Biochemist: The site is a helical surface that mixes greasy side chains and tyrosine rings with positively charged arginines. A binder has to cover the greasy part without leaving water trapped or crowding the helices, and it has to live beside those positive charges. The target is a type II secretion system F family protein from Pseudomonadota, perhaps a single domain of it. The binder is a nanobody, and both chains are numbered sequentially from their first residue.

Target sequence: SQLRARGLTPITVDPLAGAGLAQRSGRSMFVRRLSTQEQALFTRQLASLIVSGLPLDEALGALADQAERQYVHELLAGIRAEVMGGSSLSVALAQHPKDFPDIYRALVSAGEHSGNLGVVLERLATYIETRNALTS

Starting nanobody: EVQLVESGGGLVQPGGSLRLSCAASGGTISTDVMGWFRQAPGKEREFVAAILVYAGITAYADSVKGRFTISADNSKNTAYLQMNSLKPEDTAVYYCAKFIGGPDFDWGQGTLVTVSS

The two are predicted to dock like this:
């Protein structure tokens, strides 16, 4: 179709084969929103790094570098940039309300203010992981 | 599937208090992330309060901090919102919600709170 021709050379054989191979996971590659699984993974991994003593900006950078999808890389790099500019994590997450709902951000904010960010993230991760497994 | 039923709404004078209840059935709330939202006429639904029930960690919108308290009673499988020092701008339908991951929530039916002289 004409949308498929945008930004891609239609002559190359590999784009069609790649699109077919990635049809189940490739649709998630183009979605401009975290999946529930990606939200859980981010939350878990960030919790682990924060608990281990890594500064927030370094933790976010490491997670951005390891991101499997370009959208996730861009998201985490953007959040990191806000944190490096002086924003708290909860304020940085507020720029992405589709990925981090009000409840999530409010609990993160409470964790930051009480010095319990690692605990909040760990419990949120456990909760999201458990809910995600039940819905599969 | 968990069902959420709110109760405790009503008419109250400015400065008064109400306690809202959110009874859950079809599952326990003891490990849940629960919250309250509200929607005034002509406005978008807005966040009010949240509790990570297992850890007892609570969070509040700035507009209600110091006046509202969220809590949960696992023996009654119920979340609560204690609303003190109520103002006319608190008038809204209040919804109990359970965060279920991603962008998704399970919602109650709502209970009307009217603050008016």
């Amino acid at each position: 179709s004409q949308l498929r021709a945008r930004g891609l050379t239609p002559i190359t054989v590999d784009p069609l084969a790649g699109a077919g191979l990635a049809q189940r996971s490739g649709r998630s590659m183009f979605v401009r929103r975290l999946s529930t699984q990606e939200q859980a993974l981010f939350t878990r991994q960030l919790a682990s790094l924060i608990v281990s003593g890594l500064p927030l900006d370094e933790a976010l950078g490491a997670l951005a570098d390891q991101a499997e999808r370009q959208y996730v890389h861009e998201l985490l790099a953007g959040i990191r940039a806000e944190v490096m500019g002086g924003s708290s994590l909860s304020v940085a997450l507020a720029q992405h309300p589709k990925d981090f709902p009000d409840i999530y951000r409010a609990l993160v904010s409470a964790g930051e203010h009480s010095g319990n960010l690692g605990v909040v993230l760990e419990r949120l991760a456990t909760y999201i992981e458990t809910r995600n497994a039940l819905t599969s | 599937e968990v069902q959420l039923v709110e109760s405790g709404g009503g008419l109250v004078q400015p400065g008064g208090s109400l306690r809202l209840s959110c009874a859950a059935s079809g599952g326990t709330i003891s490990t849940d992330v629960m919250g309250w939202f509200r929607q005034a006429p002509g406005k978008e639904r807005e966040f009010v309060a949240a509790i990570l029930v297992y850890a007892g960690i609570t969070a509040y919108a700035d507009s209600v901090k110091g006046r509202f308290t969220i809590s949960a009673d696992n023996s009654k499988n119920t979340a609560y919102l204690q609303m003190n020092s109520l103002k006319p701008e608190d008038t809204a339908v209040y919804y109990c919600a359970k965060f279920i991951g991603g962008p998704d929530f399970d919602w109650g039916q709502g209970t009307l709170v009217t603050v008016s002289s």

Structural biologist: One caution applies throughout: nothing here was measured in a laboratory. The structures are models, and so is every effect on binding. In the starting model, the binder's Phe99 and Phe105, both in CDR3, lie against the target's Ile103. Framework Phe47 and CDR2 cover neighbouring parts of the helices.

Biochemist: Start with CDR1. Val33 rests against the target's Tyr127, and the change is Val33Ile, one extra carbon. Is it affinity-enhancing, affinity-reducing or affinity-neutral?

Structural biologist: Affinity-reducing, by prediction, so the starting design remains the current lead. Ile33 keeps Tyr127 and adds Ile103 and Leu107, but the binder's Ala50 loses its own contact with Leu107. Perhaps the larger side chain displaces a neighbour, though the contacts alone don't settle it.

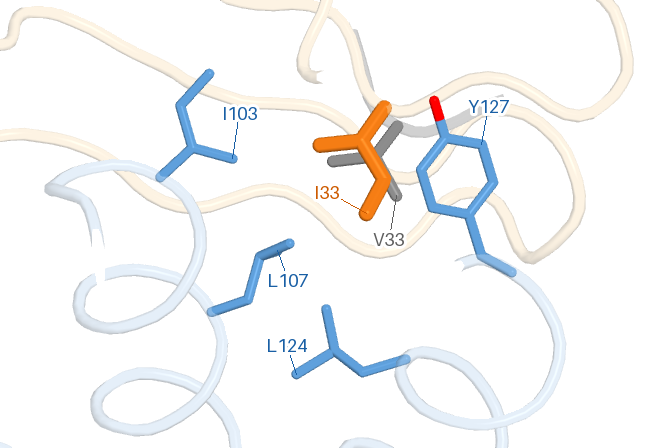
Val33Ile with the target's Ile103, Leu107, Leu124 and Tyr127; the old side chain is gray, the new one orange and the target's residues blue. Throughout, dashed lines are the polar contacts of just the one model drawn; a bond that most other predictions lack is treated as absent in the text.

Biochemist: Next, Ile100Leu in CDR3. Ile100 lies along the target's Arg131, and the change keeps the size and greasiness but moves the branch point. True or false: it strengthens binding to the target?

Structural biologist: True, and the predicted gain is large. Ile100Leu is carried forward as the current lead. Oddly, Leu100 makes only slight contact with Tyr127 and Arg131, less than Ile100 made. The contacts don't explain the gain.

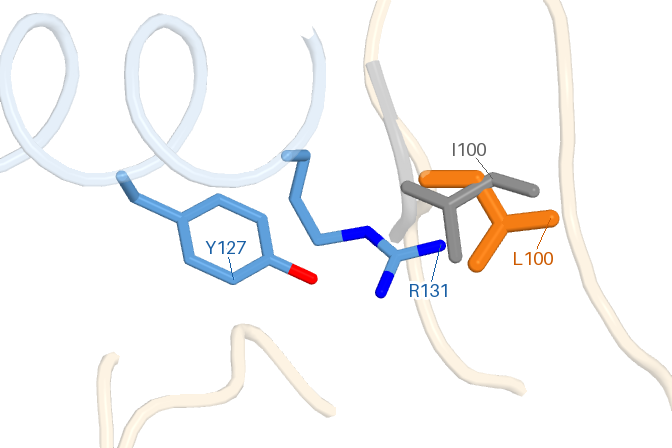
Ile100Leu beside the target's Tyr127 and Arg131.

Biochemist: Now Ile57Thr in CDR2. Ile57 sits against the target's Val120, and threonine is smaller and carries a hydroxyl. True or false: this candidate binds the target less tightly than the current lead does?

Structural biologist: True; the model expects much weaker binding, and the lead keeps Ile57. Thr57 only grazes Leu107 and Val120. The likely reason is lost greasy contact, since a short, polar side chain is a poor partner for valine.

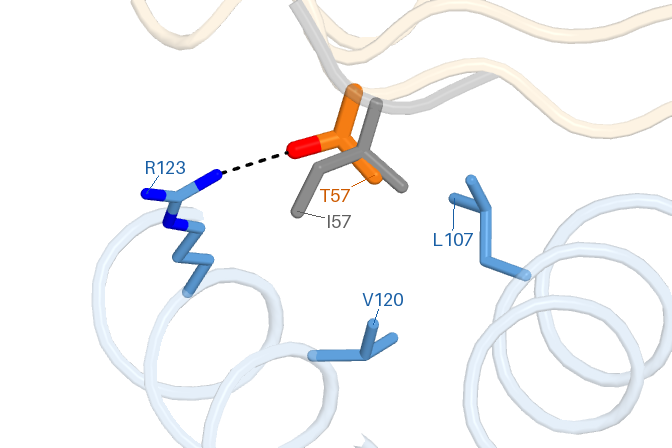
Ile57Thr with the target's Leu107, Val120 and Arg123.

Biochemist: Back to CDR1 for Asp32Arg. Asp32 makes marginal contact with Tyr127, and the change swaps a short negative side chain for a long positive one. How do you categorise it?

Structural biologist: Affinity-reducing, and strongly so in the prediction. Asp32 stays in the lead. Arg32 also makes only marginal contact with Tyr127, so the contact list hardly changes. One possible reason is charge: the target already presents Arg123 and Arg131 at this site, and another positive group is unlikely to be welcome.

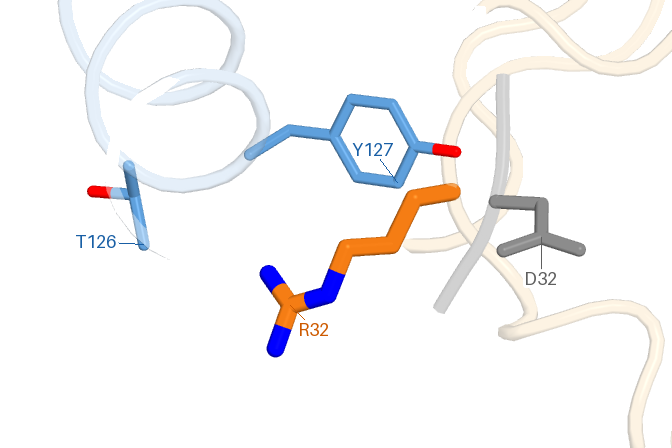
Asp32Arg near the target's Thr126 and Tyr127.

Biochemist: Next door is Thr31Ile. Thr31 just reaches Tyr127, and isoleucine trades its hydroxyl for a greasier side chain. True or false: it strengthens binding?

Structural biologist: False; predicted binding is essentially unchanged, and the lead stands. Ile31 has no lasting contact with the target. Elsewhere, the binder's Leu52 now meets Leu107 and Val120, and its Phe99 meets Pro101, yet these additions bring no predicted benefit. Residue 31 probably sits too far out on the rim to matter much.

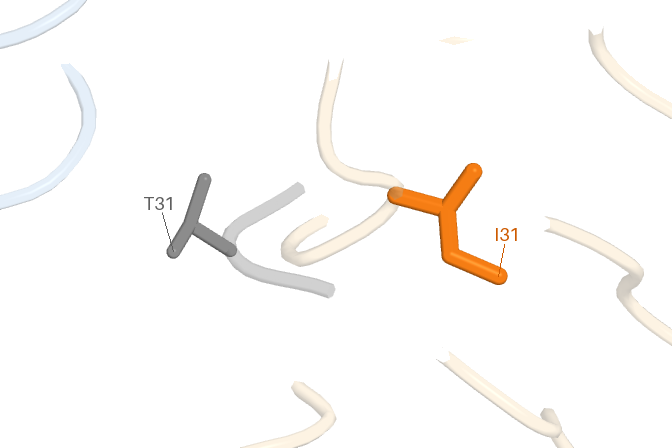
Thr31Ile, with the old binder laid onto the new pose; no target residue is close enough to be drawn.

Biochemist: Gly35 is at the end of CDR1, lightly touching the target's Ile103. The change is Gly35Ile, which puts a branched side chain where there was none. Does this candidate bind less tightly than the current lead?

Structural biologist: True, it is predicted to bind far less tightly, so Gly35 is kept. The model doesn't settle on a trustworthy placement for this candidate, so I can't list new contacts with any confidence. My inference is that there is little room here for a bulky side chain.

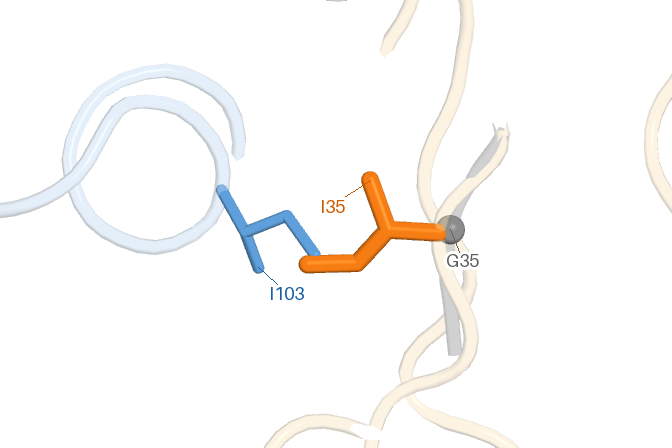
Gly35Ile, with the variant laid onto the earlier design's pose, near the target's Ile103.

Biochemist: Return to position 33 with Val33Trp. In the current lead, Val33 touches both Ile103 and Tyr127, and tryptophan brings a large aromatic ring. Enhancing, reducing or neutral?

Structural biologist: Affinity-reducing, with a large predicted loss. The lead keeps Val33. Trp33 lies against Leu107 and Arg123 instead, and the whole binder is modelled in a different pose. Tryptophan is probably too big for the space valine fills, so the original arrangement isn't kept.

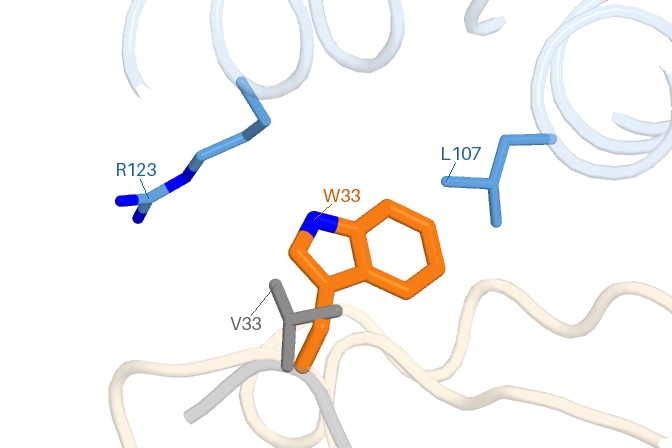
Val33Trp, with the old binder laid onto the new pose, beside the target's Leu107 and Arg123.

Biochemist: Position 100 again, now Leu100Glu. Leu100 has its slight contacts with Tyr127 and Arg131, and glutamate offers a negative charge near that arginine. True or false: binding gets stronger?

Structural biologist: False; the prediction is about level, so Leu100 stays. Glu100 does form a salt bridge with Arg131. Its attraction may be offset by the cost of stripping water from two charged groups, which would leave no net gain.

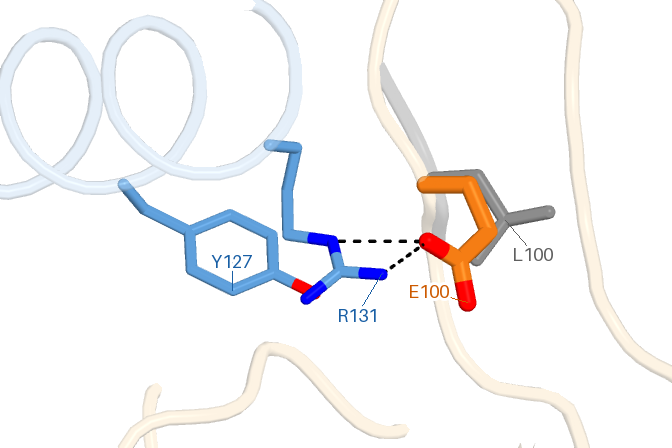
Leu100Glu with the target's Tyr127 and Arg131.

Biochemist: Then the neighbour, Phe99Trp. Phe99 lies against Ile103, Tyr127 and Ile128, and its backbone hydrogen-bonds to Tyr127. The change swaps one aromatic side chain for a larger one. True or false: the candidate binds less tightly than the lead?

Structural biologist: False; it is predicted to bind more tightly, and Phe99Trp joins Ile100Leu in the current lead. Trp99 keeps all the earlier contacts, including the backbone hydrogen bond, and adds the target's Gln39 and Tyr104. The wider aromatic surface likely covers more of the target without giving anything up.

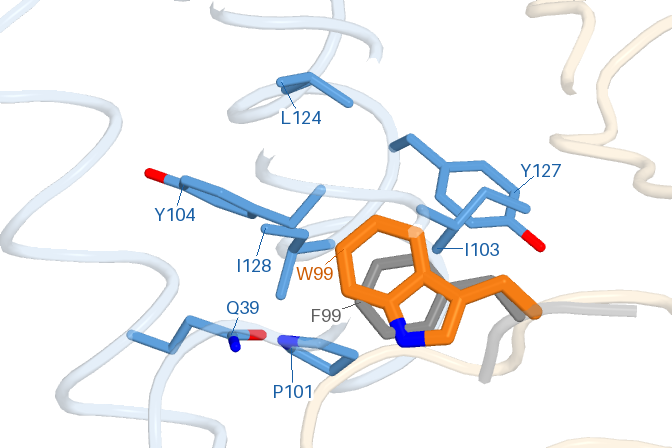
Phe99Trp among the target's Gln39, Pro101, Ile103, Tyr104, Leu124, Tyr127 and Ile128.

Biochemist: Position 31 once more: Thr31Asn. Threonine has its faint contact with Tyr127, and asparagine is polar, with an amide. How would you categorise it?

Structural biologist: Affinity-neutral, as predicted, and Thr31 remains. Asn31 has the same faint contact with Tyr127. Greasy or polar, the side chain here seems to matter little, which fits a place at the edge.

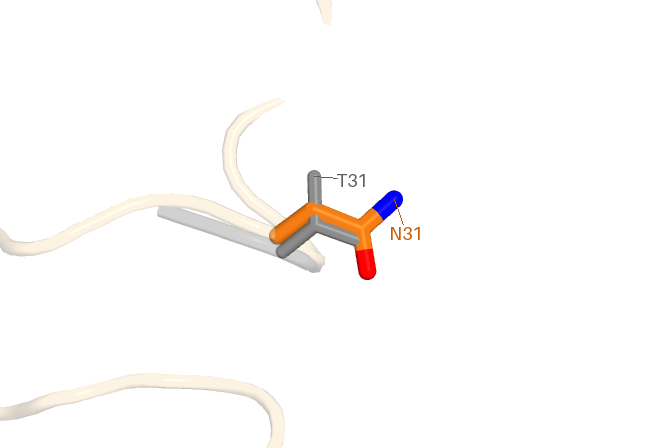
Thr31Asn; no target residue is close enough to be drawn.

Biochemist: And Asp32Ser? Asp32 still only brushes Tyr127, and serine removes the negative charge without adding a positive one. True or false: it strengthens binding?

Structural biologist: False; the computed binding is about the same, and the lead keeps Asp32. Ser32 brushes Tyr127 just as lightly, while the binder's Leu100 gains contact with Arg131. So the negative charge itself seems dispensable. That leaves the bulk or positive charge of arginine as the likelier problem in the earlier candidate.

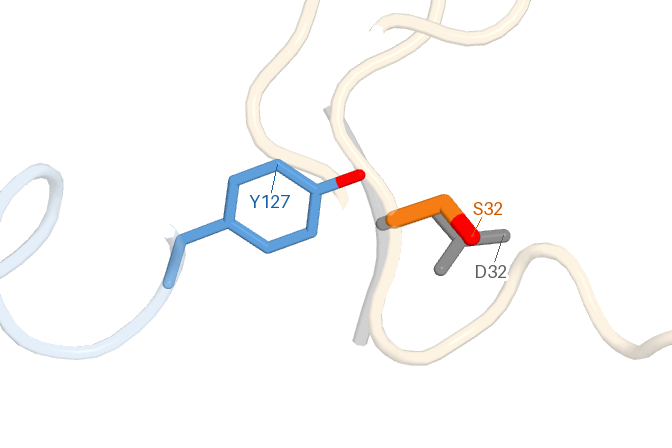
Asp32Ser beside the target's Tyr127.

Biochemist: In CDR2, consider Leu52Phe. Leu52 rests on the target's Arg123, and the change puts a flat ring there. Does the candidate bind less tightly than the current lead?

Structural biologist: False; the two are predicted to be roughly equal, so Leu52 stays. Phe52 keeps Arg123 and adds Leu124 and Tyr127. Val33 and Ile57 both gain contact with Leu107, and the backbone of Val33 hydrogen-bonds to Tyr127. Why so many additions yield no predicted gain isn't clear from the contacts.

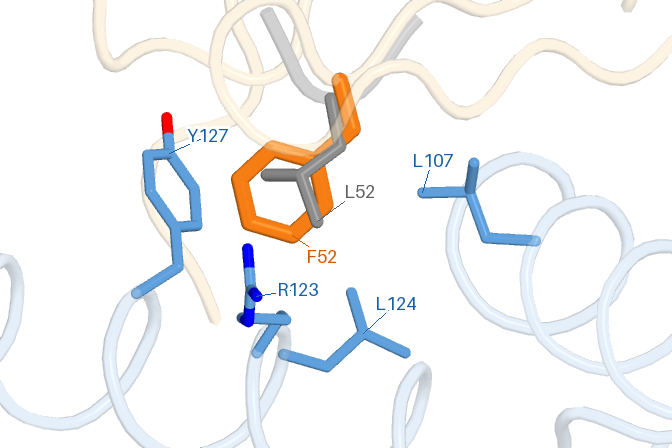
Leu52Phe with the target's Leu107, Arg123, Leu124 and Tyr127.

Biochemist: Val33Ile deserves a second look, because the lead now carries Leu100 and Trp99. Val33 touches Ile103 and Tyr127 here. Enhancing, reducing or neutral?

Structural biologist: Affinity-neutral this time, according to the model, and Val33 is retained. Ile33 keeps both contacts and adds Leu107. The same change was predicted to weaken the starting design, so its effect depends on the surroundings. We can't say whether Leu100, Trp99 or both make the difference.

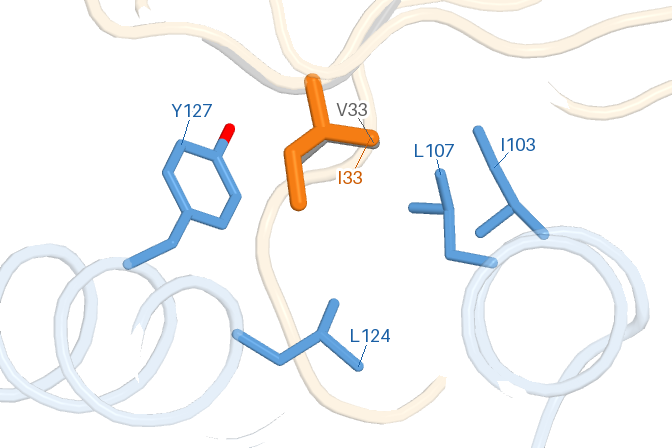
Val33Ile in the current lead, with the target's Ile103, Leu107, Leu124 and Tyr127.

Biochemist: Gly35His next. Glycine has its light contact with Ile103, and histidine is a polar ring rather than a greasy branch. True or false: it strengthens binding?

Structural biologist: False; binding is predicted to be much weaker, and Gly35 stays. Again the model gives no placement I would rely on, so new contacts can't be read. Isoleucine and histidine differ in polarity but both add bulk, which makes lack of space the simplest inference.

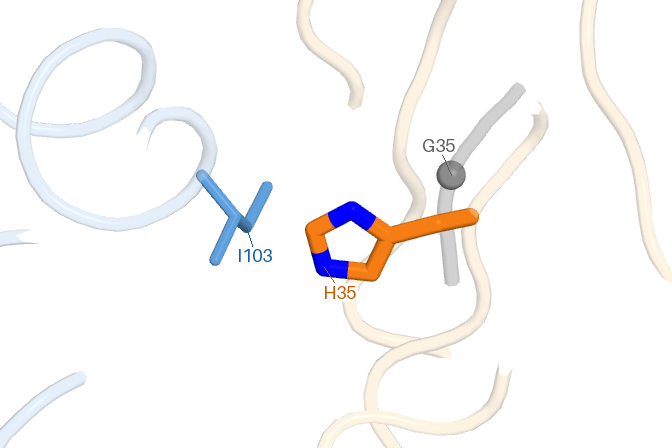
Gly35His near the target's Ile103.

Biochemist: Now Phe105Trp in CDR3. Phe105 lies against the target's Pro101 and Ile103, and the change again enlarges an aromatic side chain. Does this candidate bind less tightly than the lead?

Structural biologist: True, and by a wide predicted margin, so Phe105 is kept. Trp105 holds on to Ile103 but loses Pro101. The larger ring probably fits this spot poorly, although one lost contact may not account for the whole drop.

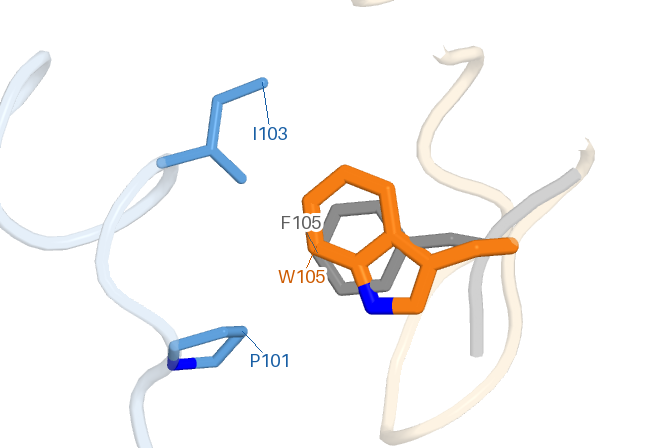
Phe105Trp with the target's Pro101 and Ile103.

Biochemist: Where does that leave us?

Structural biologist: The overall best carries two changes from the start, Ile100Leu and Phe99Trp, and is predicted to bind far better than the starting design. The model is confident of its interface, but whether it binds in reality is unknown.

Best design: EVQLVESGGGLVQPGGSLRLSCAASGGTISTDVMGWFRQAPGKEREFVAAILVYAGITAYADSVKGRFTISADNSKNTAYLQMNSLKPEDTAVYYCAKWLGGPDFDWGQGTLVTVSS

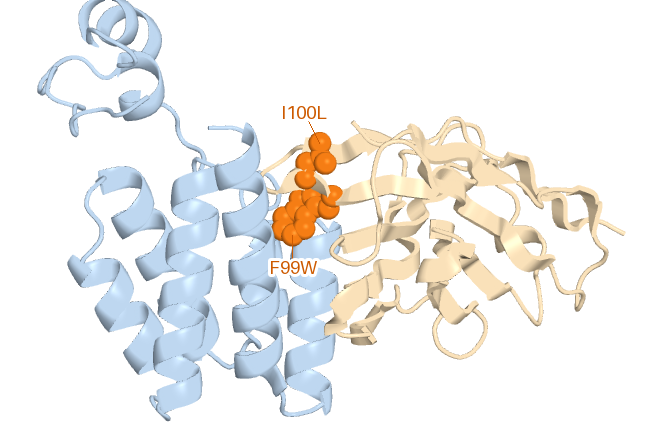
The whole complex, with the target in pale blue, the binder in pale orange and the side chains that differ from the start as orange spheres.

Biochemist: So what does this target want from a binder?

Structural biologist: The predictions favor a broad aromatic side chain at 99, where tryptophan reaches Gln39, Ile103, Tyr104, Tyr127 and Ile128 on the target. At 105 they favor phenylalanine, which meets Pro101 and Ile103, over tryptophan. So a bigger ring helps in one place and hurts in another. Position 57 wants a greasy side chain against Val120, not a short polar one.

Biochemist: And CDR1?

Structural biologist: Keep glycine at 35, since both larger side chains were predicted to be very harmful. Keep 33 small: valine is safe, isoleucine depends on its surroundings, and tryptophan is to be avoided. At 32, aspartate and serine look equivalent, while arginine is a poor choice. Position 31 tolerates quite different side chains, so little is likely to be gained there.

Biochemist: That leaves 52 and 100.

Structural biologist: At 52, leucine and phenylalanine come out level. At 100, leucine is favored over isoleucine, and glutamate matches leucine, for reasons the contacts only partly show. The broader lesson is that added contacts, even a salt bridge, don't guarantee a better prediction. Fit matters as much as reach.

Biochemist: What about the parts we never varied?

Structural biologist: There the model offers contacts, not tests. Phe47, Ala50 and Ala59 cover the greasy patch around Ile103, Ala106 and Leu107. The Tyr54 side chain hydrogen-bonds to the backbone of Arg123, and the backbone of Gly102 hydrogen-bonds to the target's Gln39. These look worth preserving. Lys98 sits near Arg131 with the same charge, so adding more positive charge nearby seems unwise.